# Tuning a minibinder against UPF0270 protein CXL00_17740

The target is UPF0270 protein CXL00_17740, from Gammaproteobacteria.

Target sequence: MLIPYDQLESDTLTRLIEDFVTRDGTDNGDETPLQTRVERVRQALSRGTAVIVFDADHQQCQLALKRDVPKEWLED

Starting binder: SMIMRIMRMRRLKRRLIALIAKFIDAPNRNPGMPHYDEIMRNIKRGDQIVKAGTGADELEAIADRIQELLQ

Every structure and every change in binding described here is computed, not measured.

## Helix 1 and the loop after it

The first mutant, Ile24 to Leu in the binder's helix 1, is predicted to bind more tightly than the start. Leucine keeps the packing against target Leu8 and Phe54 and adds Cys61, while binder Lys44 gains a salt bridge to target Asp57. The two side chains are isomers, so shape probably matters here. This becomes the running best.

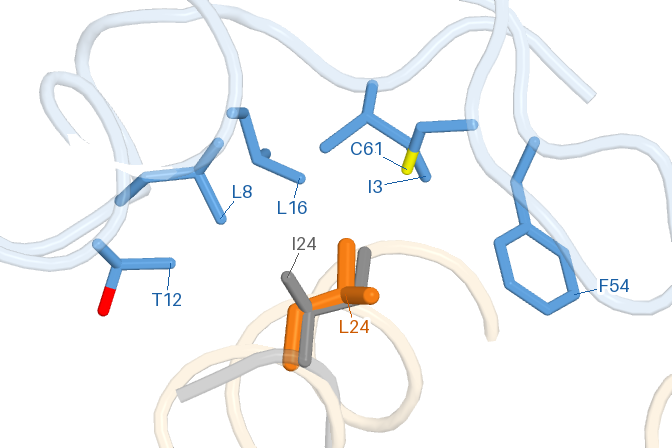
Ile24 to Leu, with the old side chain gray, the new one orange, and target residues including Leu8, Phe54 and Cys61 blue. Here and below, any dashes link polar atoms that lie close in one sampled model; a bond that most other predictions lack is treated as absent in the text.

Modeled next is Arg29 to Lys, which appears to leave binding about the same. This loop position grazes target Leu16 before and Arg15 after, so a swap that preserves charge has little to alter. Arg29 stays.

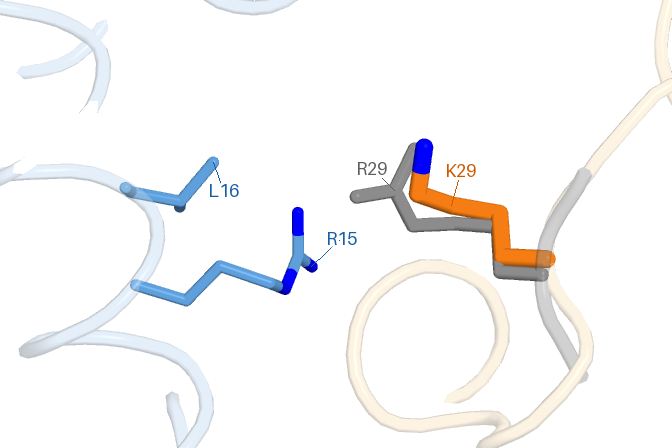
Arg29 to Lys, beside target Arg15 and Leu16.

## Across the two helices

Were the binder to take on both Leu24 to Ile and Asp47 to Met, the prediction is little change in binding. Ile24 now touches target Cys61 too, so that contact is not unique to leucine. In helix 2, Met47 extends beyond target Met1 to Phe54 and Ala56, but the binder's Lys44 salt bridge goes. Gains and losses may cancel, and neither swap is kept.

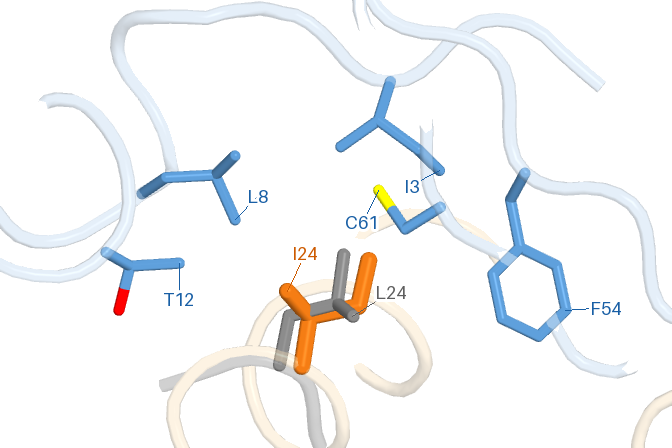
Leu24 to Ile, among target Leu8, Phe54 and Cys61.

Computationally, the binder carrying Lys51 to Trp binds less well than the running best. Either side chain rests on target Trp73, so the big ring on helix 2 finds no new partner. Binder Arg10 even gains a hydrogen bond to the backbone of target Asp76, which leaves the loss unexplained by the contacts.

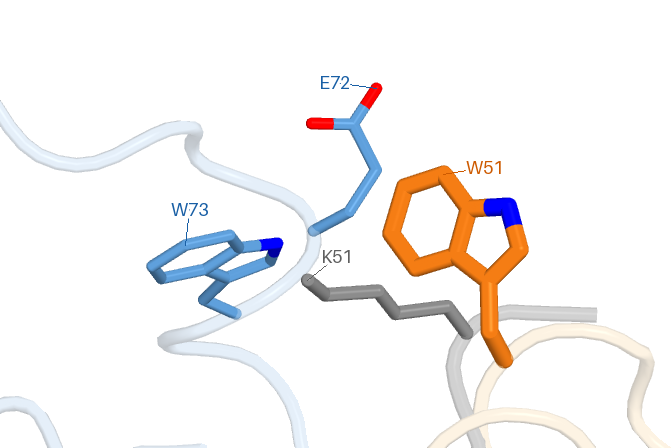
Lys51 to Trp, next to target Glu72 and Trp73.

Pairing Lys13 to His with Asp47 to Pro sharply weakens predicted affinity. Lys13 only brushes target Glu72 and Trp73, and Asp47 leans on target Met1, but the mutant cannot be placed reliably. Proline lacks the amide hydrogen a helix needs and may disrupt helix 2, though this pair does not separate the swaps.

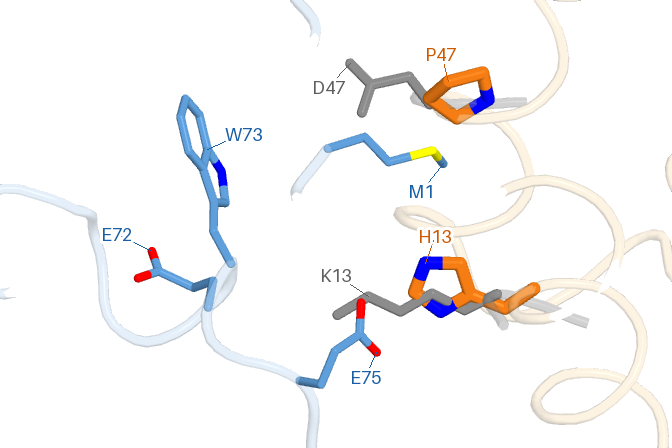
Lys13 to His and Asp47 to Pro, with target Met1, Glu72, Trp73 and Glu75.

The Asp25 to Leu mutant is predicted to bind far less tightly than the running best. Despite the nearby like charge of target Glu9, this helix 1 aspartate hydrogen-bonds to that residue's backbone and to target Thr12. A leucine side chain can do neither, and no dependable binding mode emerges. Those bonds probably help set the helix in position.

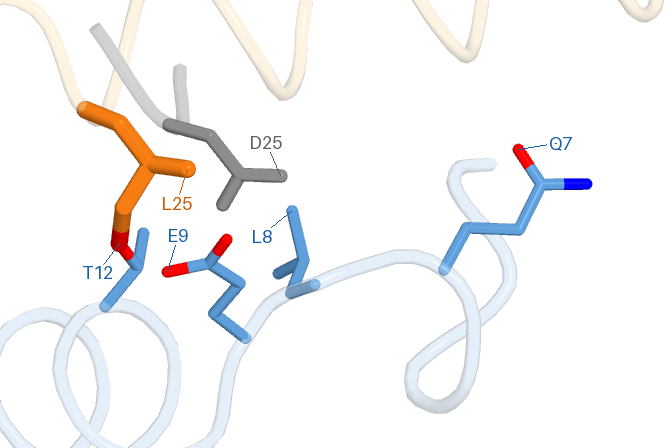
Asp25 to Leu, near target Leu8, Glu9 and Thr12.

## Around target Met1 and Phe54

Modeled here is Ile20 to Val, and it appears to enhance binding. Valine keeps the packing against target Met1, Ile3 and Phe54, while binder Val50 loses touch with Met1. The contacts offer no clear reason, though a slightly smaller side chain may seat helix 1 more comfortably. Val20 joins Leu24 in the running best.

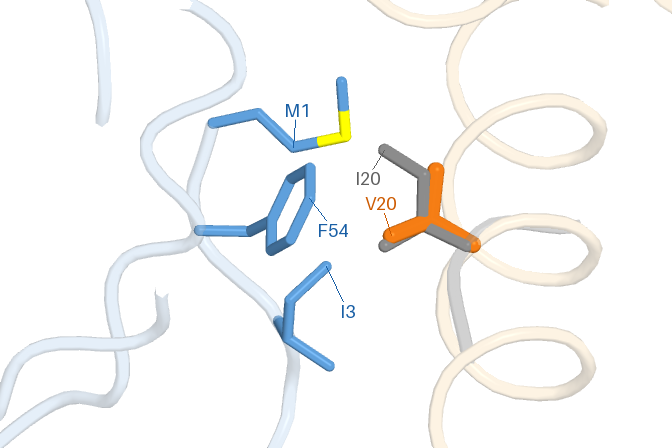
Ile20 to Val, facing target Met1, Ile3 and Phe54.

Were this binder to take on Asp47 to Met alone, the expected result is a loss of binding. Methionine again adds target Phe54 and Ala56 to the Met1 contact, but binder Lys51, a turn along the helix, comes away from target Trp73. Extra local packing may come at the cost of the fit farther along.

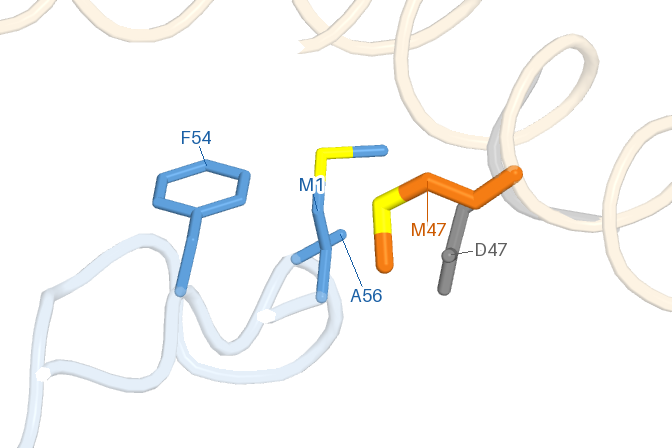
Asp47 to Met, with target Met1, Phe54 and Ala56.

In the calculation, Asp47 to Leu compares very unfavorably with the running best. Leucine touches only target Met1, as aspartate does, while binder Ile17 loses target Ile3 and binder Lys51 loses target Trp73. The site seems to prefer the small, charged side chain despite its hydrophobic neighbor.

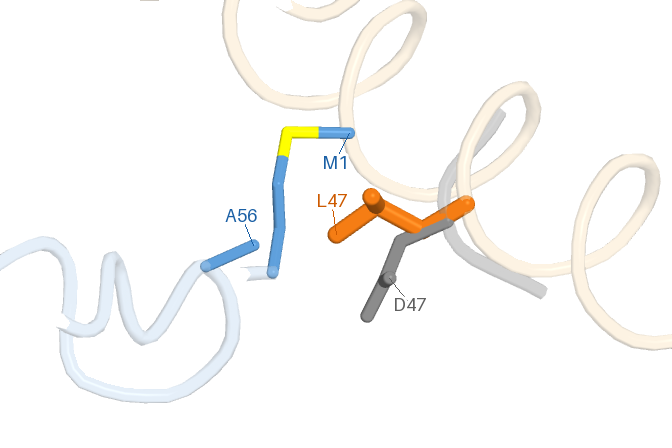
Asp47 to Leu, beside target Met1 and Ala56.

Swapping Ile17 to His in helix 1 weakens predicted affinity. Isoleucine lies against target Ile3 and Pro4, whereas histidine moves to Met1 and hydrogen-bonds to the Leu2 backbone. Binder Leu16 also leaves target Met1, and the Lys44 salt bridge breaks. The new hydrogen bond apparently does not repay those losses.

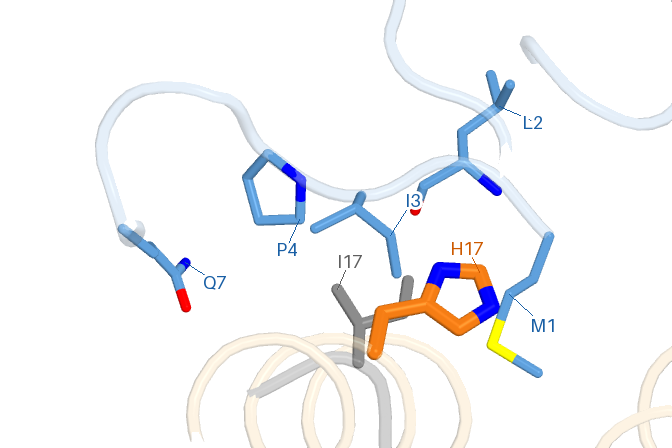
Ile17 to His, along target Met1, Leu2, Ile3 and Pro4.

The mutant combining Val20 to Ala with Asp47 to Leu is predicted to bind much less tightly. Alanine scarcely reaches target Met1 and Ile3 and gives up Phe54, suggesting it is too short. Leu47 stays on target Met1, and binder Lys51 again loses target Trp73. Leu47 is very costly alone, so alanine's share is unclear.

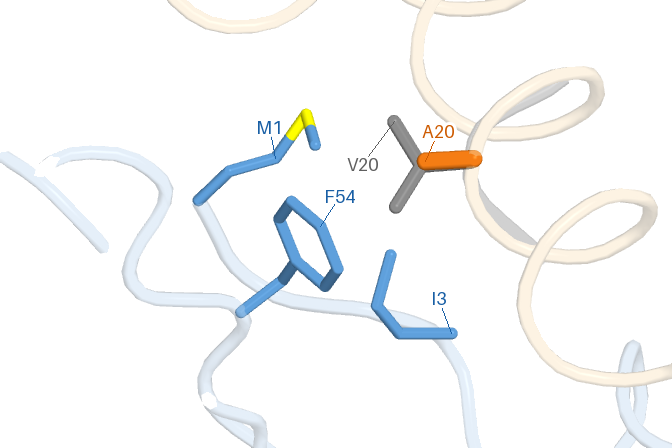
Val20 to Ala, opposite target Met1, Ile3 and Phe54.

The next model carries Met40 to Arg and Asp47 to Pro, which together appear to impair binding severely. Met40 ordinarily covers target Phe54 and Gln59, and Asp47 meets target Met1, but this mutant has no trustworthy placement. A charge on the hydrophobic patch, a proline in helix 2, or both could be responsible.

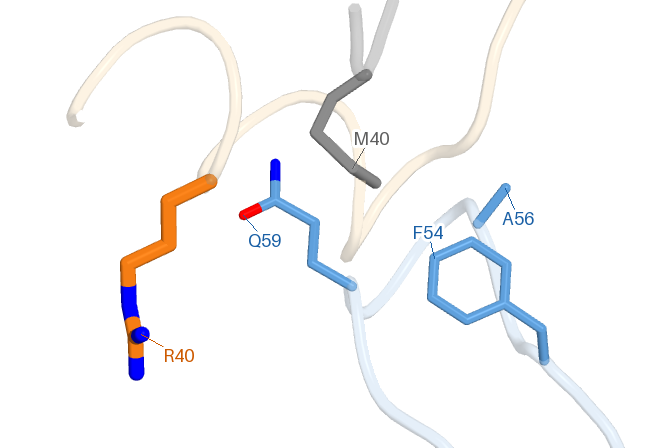
Met40 to Arg, laid onto the earlier design's pose, with target Phe54, Ala56 and Gln59.

## Along the target's N-terminal segment

Were the binder to take on Ala21 to Ile and Gly32 to Asn, the prediction is improved binding. Alanine in helix 1 reaches only target Gln7, while isoleucine also spans Pro4 and Leu8, although binder Ile17 loses target Ile3. Loop position 32 makes no lasting target contact either way. The added hydrophobic packing is the likelier cause, but neither swap is tested alone. Both enter the running best.

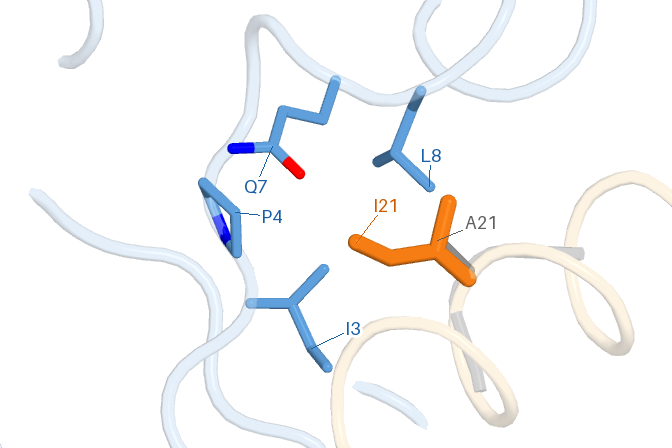
Ala21 to Ile, against target Pro4, Gln7 and Leu8.

Computationally, Leu24 to Ile with Asp47 to Met now binds far worse than the running best. Ile24 trades target Leu8 for Ile3, and Met47 adds target Ala56. Meanwhile binder Ile21 loses target Pro4, and binder Lys51 loses target Trp73. The same pair was roughly neutral earlier, so its cost seems to depend on the surrounding side chains.

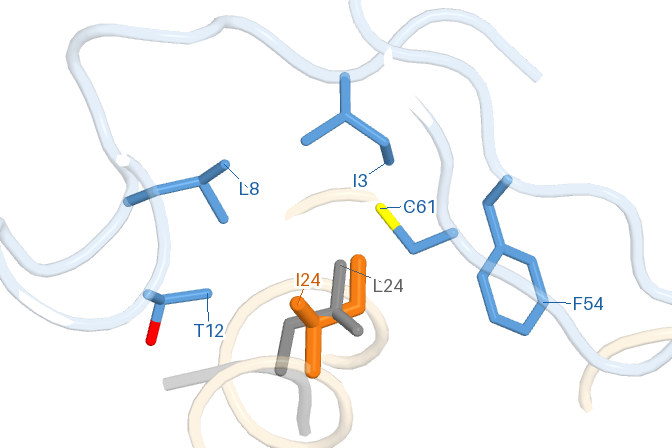
Leu24 to Ile, surrounded by target Ile3, Leu8, Phe54 and Cys61.

Asp47 to Met by itself lowers predicted affinity on this background. Once more it adds target Phe54 and Ala56 while binder Lys51 parts from target Trp73. The drop is smaller than with Ile24 alongside, which supports leucine at position 24.

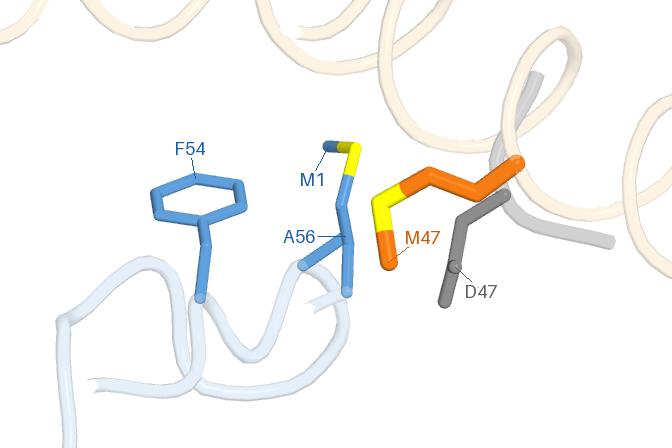
Asp47 to Met, near target Met1, Phe54 and Ala56.

The mutant with Val20 to Ile and Asp47 to Leu is predicted to bind far less tightly. Ile20 keeps target Ile3 and Phe54, but both it and binder Leu16 lose target Met1, which Leu47 still touches. Leu47 could account for much of the damage. Binder Lys51 holds on to target Trp73 this time, so losing that contact cannot explain every setback involving position 47.

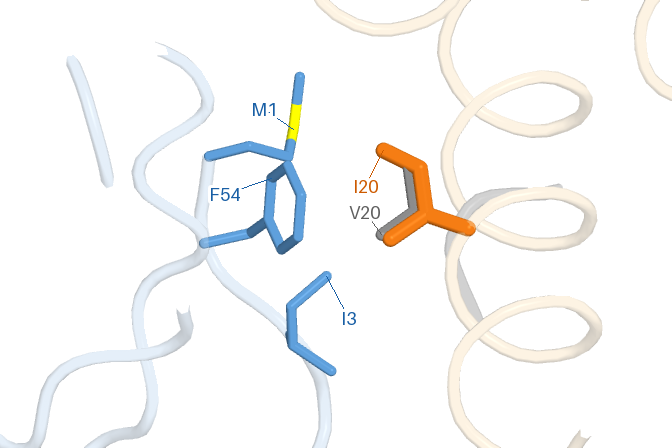
Val20 to Ile, with target Met1, Ile3 and Phe54.

## The whole interface

The best design overall carries Ile20 to Val, Ala21 to Ile, Ile24 to Leu and Gly32 to Asn. It is predicted to bind far better than the start, with a confidently modeled interface.

Final binder: SMIMRIMRMRRLKRRLIALVIKFLDAPNRNPNMPHYDEIMRNIKRGDQIVKAGTGADELEAIADRIQELLQ

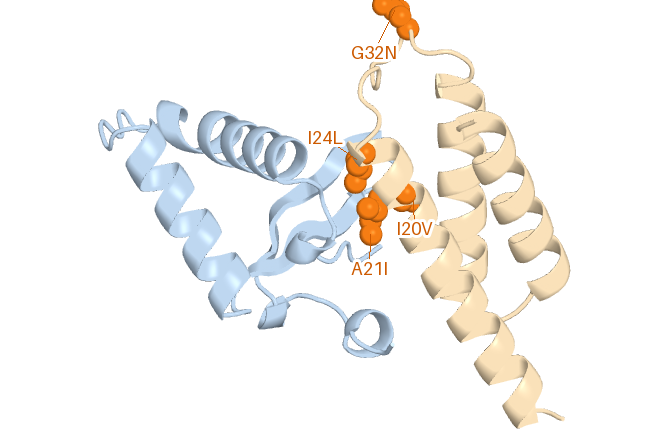
The final complex, with the target pale blue, the binder pale orange, and side chains that differ from the start as orange spheres.

The predictions favor a well-fitted hydrophobic face over target Met1, Ile3, Pro4, Leu8 and Phe54. Binder helix 1 supplies Leu16 and Ile17, a compact valine at 20, leucine at 24 and, probably, a larger aliphatic side chain at 21. Helix 2 adds Met40 and Ile43 against target Phe54.

Around that face, they favor keeping the binder's polar residues: Asp25 for hydrogen bonds to target Thr12 and the Glu9 backbone, Lys44 for the salt bridge to target Asp57, Asp47 beside target Met1, and Lys51 on target Trp73. They argue against histidine at 17, leucine at 25, leucine or methionine at 47 and tryptophan at 51, and, from paired swaps only, against proline in helix 2. In these models, the fit of a side chain matters more than added hydrophobic bulk.